The target is a DUF6705 domain-containing protein from Flavobacteriales.

Target sequence: MKNILVIILALSINQLLGQNCTSYTEVPLRTWTDIPENQCYYLKDIDNEFVDYSGTWKGTWNNKTIYITFSKVSAHYDDFDKYYEDVLIGKFKVLDMSGGVLFDNTNSSAKPKIRGGGPVKDQSKYSFSYTDRDICNIGGRIEISFSNPSKTQLNWKYSQDSQMIYPSCPYYGSANFPEALPKSTVLTKQ

Starting minibinder sequence: GKPYLKNPPPKRAVKEVVDEALRLYAEGKSLEEIERLLRERSGLPLEIIQVIVAFVEKYAEDGPNIRKIFVELVFAQFYDDED

Modelled complex:
């Protein structure tokens, strides 16, 4: 009878929390073992690594200026892997030489184009996926890491994927396919 | 202008195949053998399998968190962003 009552209560709690958990099993961001699905696990920024990345960073390339704002999203639910995690997201604005706006998603409520994947194992680096719905879903991996002890400069590396570009893309066959992000640069904290 | 399939497989099926591809890679399988096994076992469209295999070569060495990025980038090539 006690075991039946405990099972009924556990089932009732899970049904009430179908979108969220009463409590979390918190583990560090830098957990490299498989995380159990559907068990309220939470990869948490316990060591507060994200505070130094957060904010607006400036870089230049090819006569363009980029402003990238990183921010933390706490307890983001990964509905695919069925656990929670702290992640960084990135939003950016790109200006030409004259200060004209080439790209800007800093005030967009749409799904961020730059989404955190997590820290890199055994390295002081953080990685993101980048996908750009405005440029025919091109994208790839972004890595960031501090280049100085005062954490006022970031190394930025973007490795764009090879991918199929369909004729429905406005830029299909274009000699000047858009480039919203630098491949390699150093960003300075603003 | 977004790339997508007319009748895309469920995202869970794609995730499972990404997991399988990474496991086969960790076992030491060649890219050609991984592609063959995925074509035999998964039921996914060939174009999705080929992207998965290309991403194994590019991303599989980057540690355990690469899987999430990998899956996100596969979805970006074949699914509506609003999914």
């Amino acid at each position: 009878m006690k075991n039946i009552l405990v099972i009924i209560l556990a089932l009732s709690i899970n049904q009430l929390l179908g979108q969220n958990c009463t409590s979390y099993t918190e583990v560090p961001l830098r957990t490299w073992t498989d995380i159990p699905e559907n068990q309220c696990y939470y990869l948490k920024d316990i060591d507060n690594e994200f505070v130094d990345y957060s904010g607006t960073w400036k870089g230049t390339w090819n006569n363009k200026t980029i402003y990238i704002t990183f921010s933390k999203v706490s307890a983001h639910y990964d509905d695919f892997d069925k656990y929670y995690e702290d992640v960084l997201i990135g939003k950016f604005k790109v200006l030409d030489m004259s200060g004209g706006v080439l790209f800007d998603n800093t005030n967009s409520s749409a799904k961020p184009k730059i989404r955190g994947g997590g820290p890199v194992k055994d390295q002081s680096k953080y990685s993101f996926s980048y996908t750009d719905r405005d440029i025919c879903n091109i994208g790839g991996r972004i890595e960031i890491s501090f280049s100085n002890p005062s954490k006022t400069q970031l190394n930025w590396k973007y490795s764009q994927d090879s991918q199929m570009i369909y004729p429905s893309c406005p830029y299909y066959g274009s000699a000047n396919f858009p480039e919203a992000l630098p491949k390699s640069t150093v960003l300075t904290k603003q | 202008g977004k790339p997508y399939l007319k009748n895309p497989p469920p995202k869970r099926a794609v995730k499972e195949v990404v997991d399988e591809a990474l496991r086969l890679y960790a076992e030491g399988k060649s890219l050609e053998e991984i592609e063959r096994l995925l074509r035999e076992r998964s039921g996914l469209p060939l174009e999705i399998i080929q992207v998965i295999v290309a991403f194994v070569e590019k991303y599989a060495e980057d540690g355990p968190n690469i899987r999430k990025i990998f899956v996100e980038l596969v979805f970006a090539q074949f699914y509506d962003d609003e999914d």

All structures and edit effects here are inferred from computer predictions of the interface, not measured.

## Candidate 1

What does N65L/D81W do to the starting binder? It is predicted to be neutral, so the start remains the parent sequence. In helix 4, binder N65 trades a hydrogen bond to the target's P119 backbone for leucine packing against target L43, G117 and G118. Binder position 81, which only grazed target K111, now lies against K111, R115, T131 and R133. The added packing may just offset the lost bond.

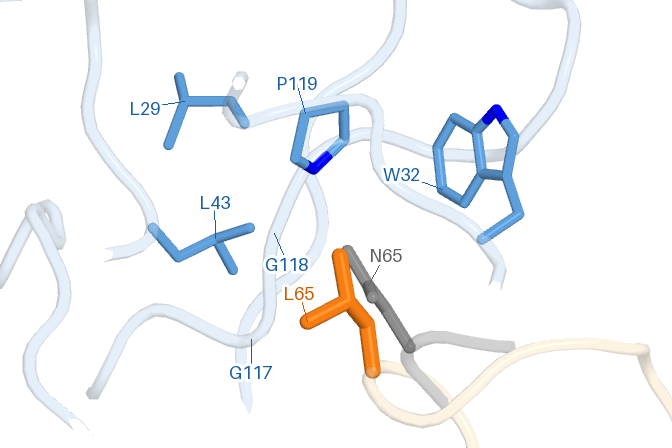
N65L near target L43, G117, G118 and P119, with the old side chain gray, the new one orange and target residues blue. Dashes in these pictures mark polar contacts in a single prediction; the text goes by what most predictions agree on, which may be fewer bonds.

## Candidate 2

How does A76G/F78D, in helix 4, compare with the parent sequence? It underperforms in silico. Binder A76 rests on target T131 and hydrogen-bonds through its backbone to target N137; glycine does neither, and the binder shifts. Position 78 has no stable target contact in either form. Glycine and aspartate are poor helix formers, so either edit could contribute.

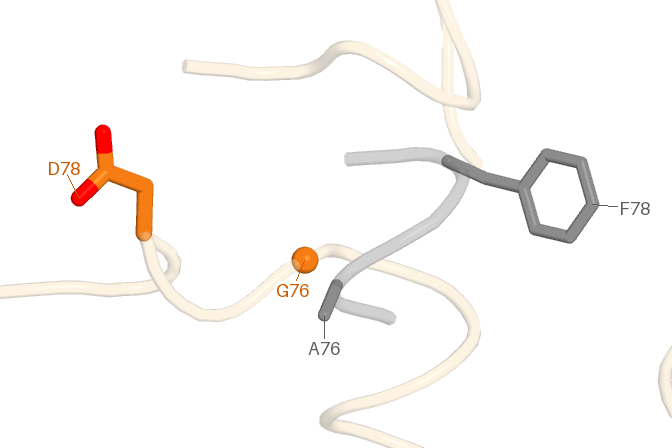
A76G and F78D, with the old binder laid onto the new pose and no target residue near enough to draw.

## Candidate 3

What follows from Y59S/F78M? The modelled interface deteriorates. Binder Y59, in helix 3, lies against target R141 and D161 and hydrogen-bonds to D161. Serine seems too short to reach them, and neighbouring binder K58 also loses its salt bridge to D161. Position 78 stays out of contact, making Y59S the likelier cause, though it is not isolated.

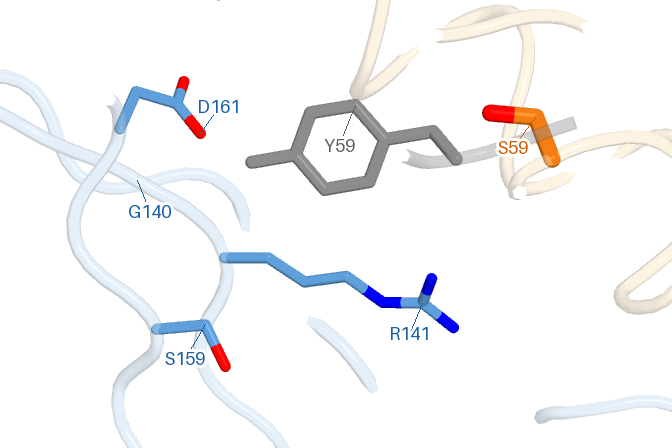
Y59S beside target G140, R141, S159 and D161.

## Candidate 4

How do the tyrosines of N65Y/F78Y fare? The predicted effect is strongly negative. No reliable pose emerges, so new contacts cannot be read. A ring may be too bulky where binder N65 met the target's P119 backbone, but F78Y could share the blame.

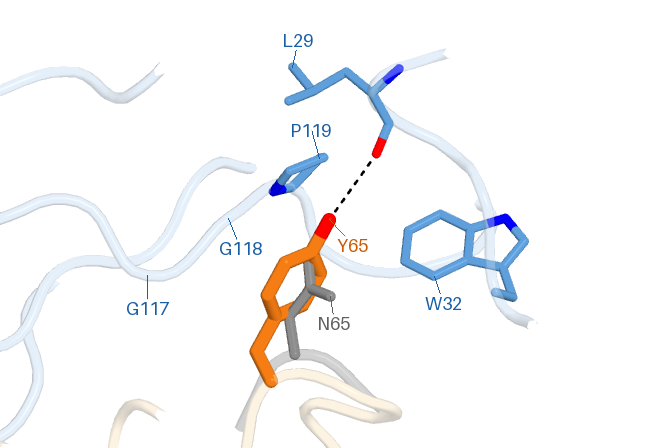
N65Y with target W32, G117, G118 and P119.

## Candidate 5

What is the effect of A76L alone? It is predicted to be deleterious. Leucine still touches target T131, but the backbone hydrogen bond to target N137 disappears. A larger side chain plausibly holds this end of helix 4 away from the target strands.

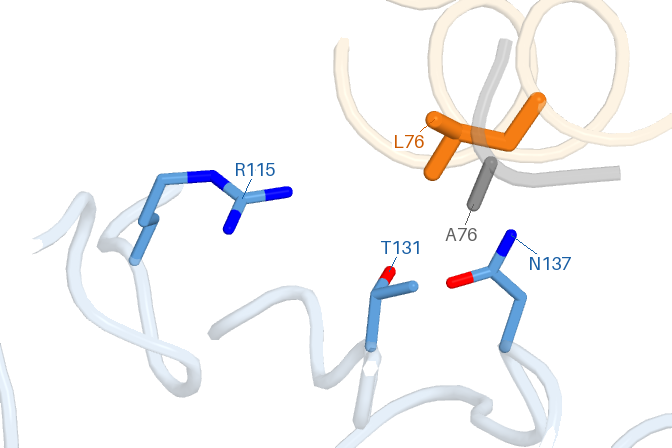
A76L among target R115, T131 and N137.

## Candidate 6

What happens when I69R/E72A alters the charge of helix 4? The modelled interface holds about level, and the edits are not kept. Binder I69 covers target G117, S127, F128 and S129. In a shifted pose, arginine keeps G117 and forms salt bridges to target D81 and E85, while E72A removes a bridge to target R115. The gains and losses may cancel.

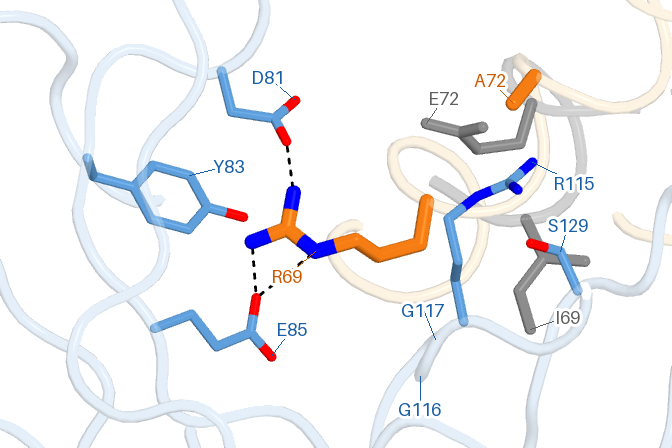
I69R and E72A with target D81, E85, R115, G117 and S129.

## Candidate 7

Where does N65L/Y79H stand against the parent sequence? This candidate underperforms in silico. Binder L65 again exchanges the bond to target P119 for packing, here with L43 and G118. Binder loop residue 79 goes from brushing target N137 to a backbone hydrogen bond with it, but binder F75 leaves target F80. Since N65L was tolerated alongside D81W, either Y79H is costly or D81W was probably masking a penalty.

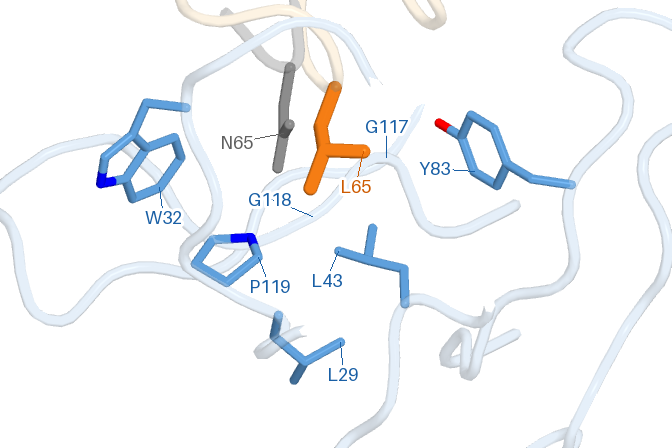
N65L near target W32, L43, G118 and P119.

## Candidate 8

What comes of N65I/F78W? The modelled interface deteriorates sharply. Binder I65 loses the hydrogen bond to target P119 and only skims G117, while W78, like phenylalanine, makes no lasting target contact. Beta-branched isoleucine may suit this helix less than leucine, and tryptophan may disturb the binder's own fold; their effects cannot be separated.

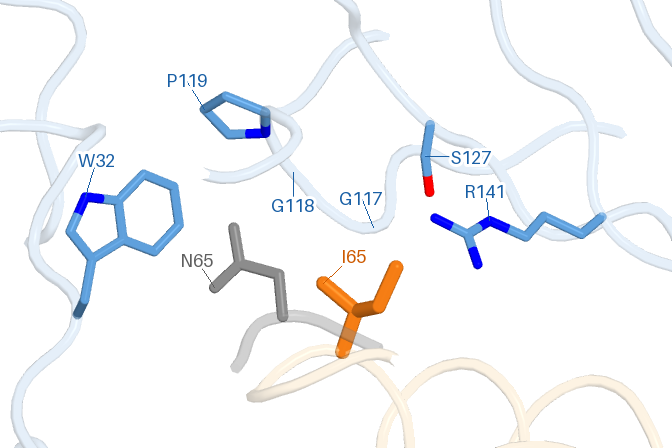
N65I with target W32, G117, G118 and P119.

## Candidate 9

How does the binder respond to P64A/L73V? The pair is predicted to be highly deleterious. At the start of helix 4, A64 keeps proline's contact with target W32 but not with K121. Further along, V73 keeps leucine's contact with target G140 but not with S129. Binder I66 and I69 also lose packing, suggesting that the helix sits less snugly.

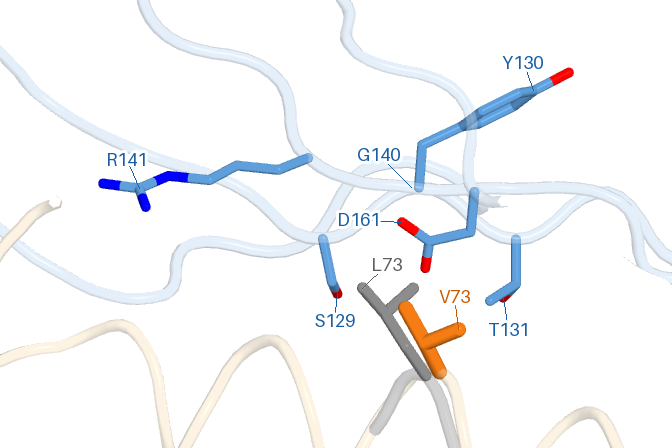
L73V beside target S129, T131, G140 and R141.

## Candidate 10

What does Y59R/I66V change? Its predicted effect is negative. Binder R59 forms a salt bridge with target D161, but binder K58 loses its own, and the new positive charge sits against target R141, where tyrosine offered a neutral ring. Binder V66 hardly reaches R141, which isoleucine pressed against. Repulsion and thinner packing may outweigh the new bridge.

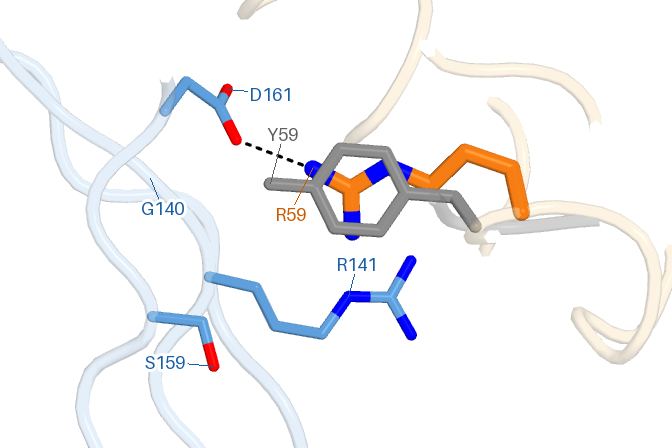
Y59R with target G140, R141, S159 and D161.

## Candidate 11

How does R12G/Y59L perform? It underperforms the parent sequence in silico. In helix 1, glycine removes a positive charge close to target K82. Binder L59, however, lacks tyrosine's hold on target R141 and D161, and binder K58 loses its bridge to D161. Any electrostatic relief appears too small to compensate, and glycine may itself loosen the helix.

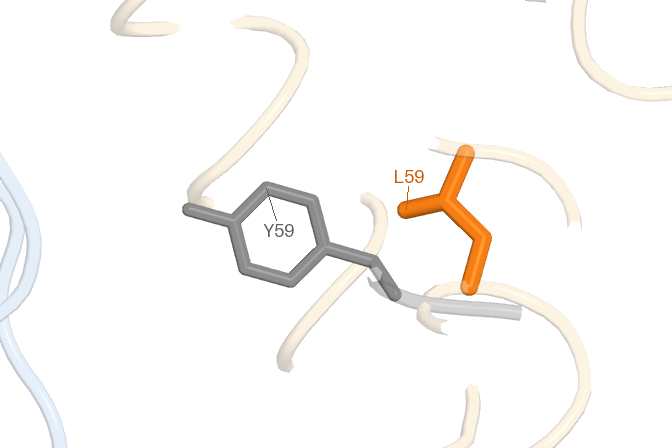
Y59L, with the old binder overlaid on the new pose and no target residue within drawing range.

## Candidate 12

What results from I66V/I69T? The modelled interface deteriorates markedly. Binder V66 again nearly loses target R141, and T69 retains only S129 from the target patch that isoleucine covered. Threonine seems to surrender packing without the reach or charge that gave arginine new partners, although I66V may add to the loss.

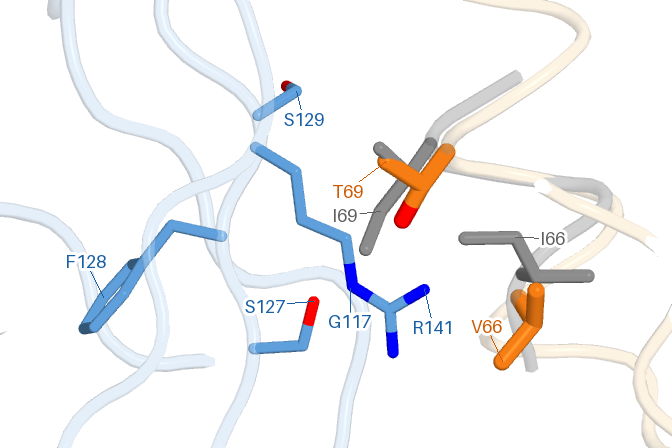
I66V and I69T near target G117, S127, F128, S129 and R141.

## Candidate 13

What does the single edit K15L do in helix 1? It is predicted to be severely deleterious. Binder K15 lies against target F80 and forms salt bridges with target E37 and D81; with leucine, the complex has no dependable pose. Lysine's combination of a hydrocarbon stem and a positive tip probably suits this aromatic and acidic patch.

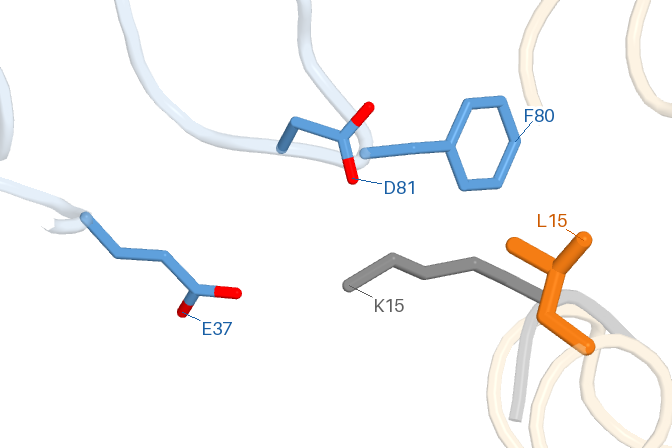
K15L with target E37, F80 and D81.

## Candidate 14

How does E82V, in the binder's tail, fare? It far outperforms the parent sequence in silico and takes its place. Neither glutamate nor valine contacts the target steadily, so local contacts do not explain the gain. Elsewhere, binder E61 replaces D62 as the salt-bridge partner of target R141, binder K58 gains a hydrogen bond to the target's S159 backbone, and binder K15 loses its bridge to target D81.

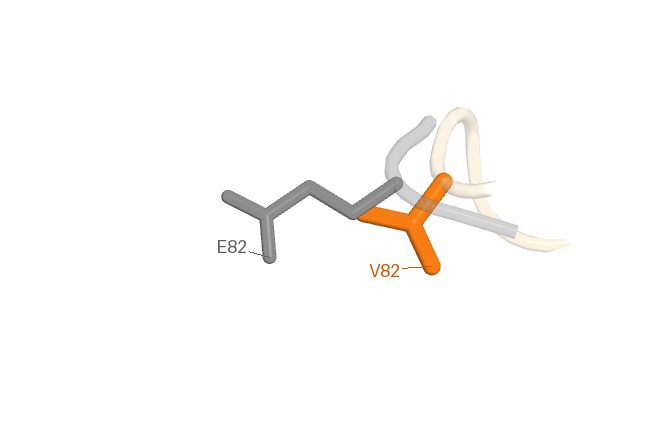
E82V, with no target residue close enough to show.

## Candidate 15

With E82V in place, what does I69Y do? The predicted effect is large and negative. Tyrosine keeps target S129 but moves from G117, S127 and F128 to R115 and G116. The binder repositions, and its Y59 no longer lies against target D161. The rigid ring is probably too large for the shallow seat that isoleucine occupies.

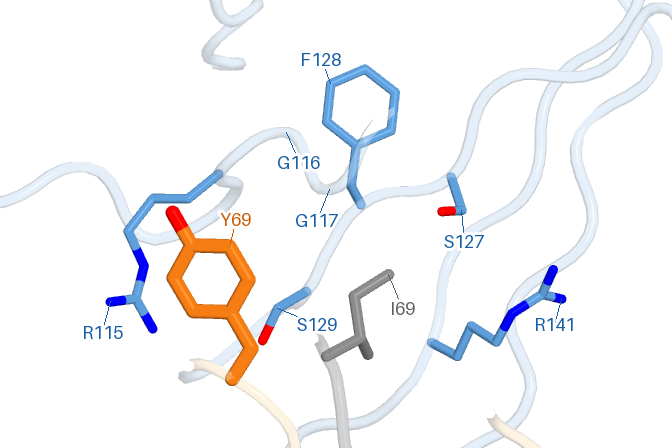
I69Y among target R115, G116, G117, S127, F128 and S129.

## Candidate 16

What is the outcome of Q77D, near the end of helix 4? It underperforms by a wide margin in silico. Binder Q77 touches and hydrogen-bonds to target Q163, whereas aspartate scarcely reaches it, and the pose changes. Glutamine's greater length and neutral amide both plausibly matter.

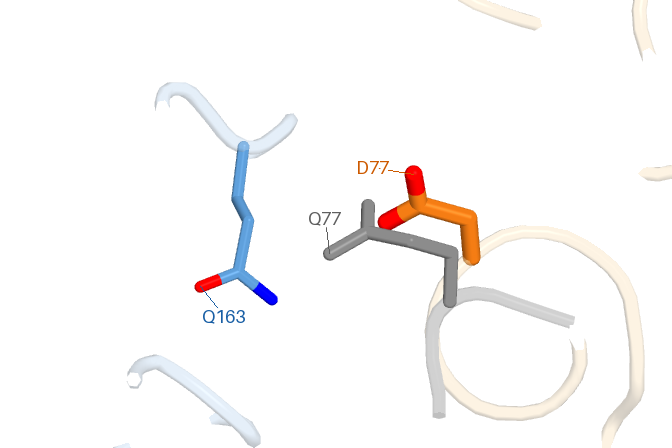
Q77D beside target Q163.

## Candidate 17

How do the histidines of Y59H/R67H compare? The modelled interface deteriorates greatly. Binder H59 stays against target R141 and hydrogen-bonds to it, but lets go of D161. Binder R67 forms a salt bridge with target D34 in the parent sequence, while H67 merely brushes target D81. Shorter and mostly uncharged, histidine seems unable to engage these acidic partners, though neither edit is tested alone.

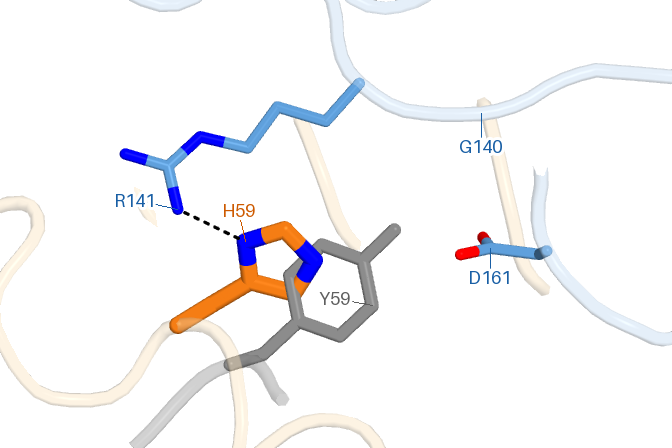
Y59H with target G140, R141 and D161.

## Candidate 18

What happens with G63D/E72R? The modelled interface improves, and both edits are carried forward. In the loop before helix 4, binder D63 settles against target K121 and hydrogen-bonds to its backbone, where glycine made only glancing contact. Binder R72 gives up glutamate's salt bridge to target R115, keeps a hydrogen bond to S129, and lies along R115 while bonding to the backbone of R115 and G116. These bonds may outweigh the repulsion between the arginines, but the credit belongs to the pair of edits.

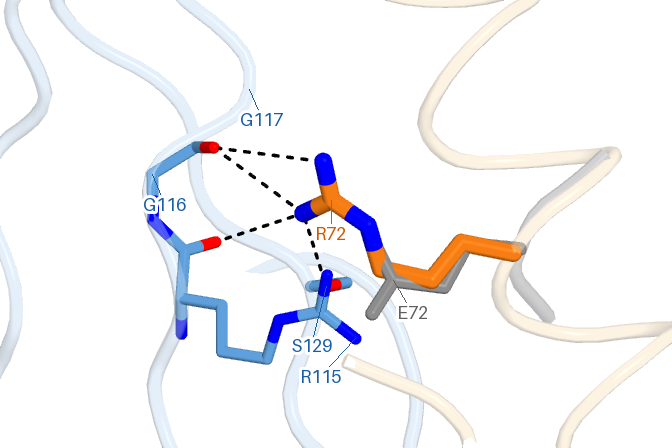
E72R near target R115, G116, G117 and S129.

## What the target wants

The best design in silico is candidate 18, which differs from the start by G63D/E72R/E82V.

Its sequence: GKPYLKNPPPKRAVKEVVDEALRLYAEGKSLEEIERLLRERSGLPLEIIQVIVAFVEKYAEDDPNIRKIFVRLVFAQFYDDVD

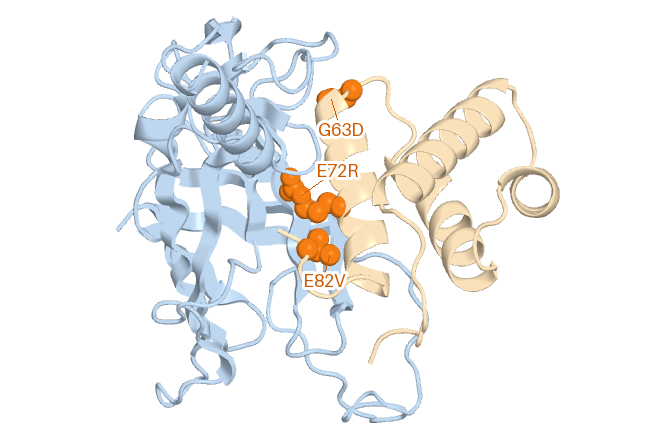
The whole final complex, with the target pale blue, the binder pale orange and the side chains of G63D, E72R and E82V as orange spheres.

The predictions favor a binder whose helix 4 fits closely against the target's strands. That means aliphatic I66, I69 and L73 over target R141, S129 and their neighbours, P64 against target W32, a small A76 at target T131, and the amides of N65 and Q77 reaching target P119 and Q163. Single edits support I69, A76 and Q77; the others rest on paired edits.

Around this helix, they favor side chains that combine packing with polar bonds: binder K15 by target F80 and its acidic neighbours, Y59 spanning target R141 and D161 with help from binder K58, and D63 together with R72 bonding to the target backbone. Binder R67 supplies a positive partner for target D34. In the tail, valine is strongly preferred to glutamate at position 82, for reasons the contacts leave open.

The predictions disfavor leucine at binder positions 15 and 76, tyrosine at 69 and aspartate at 77. Every candidate that replaces Y59 or trims I66 or L73 also underperforms in silico. So does every one that replaces F78, always alongside another edit, so a residue without target contacts should not be assumed free to change.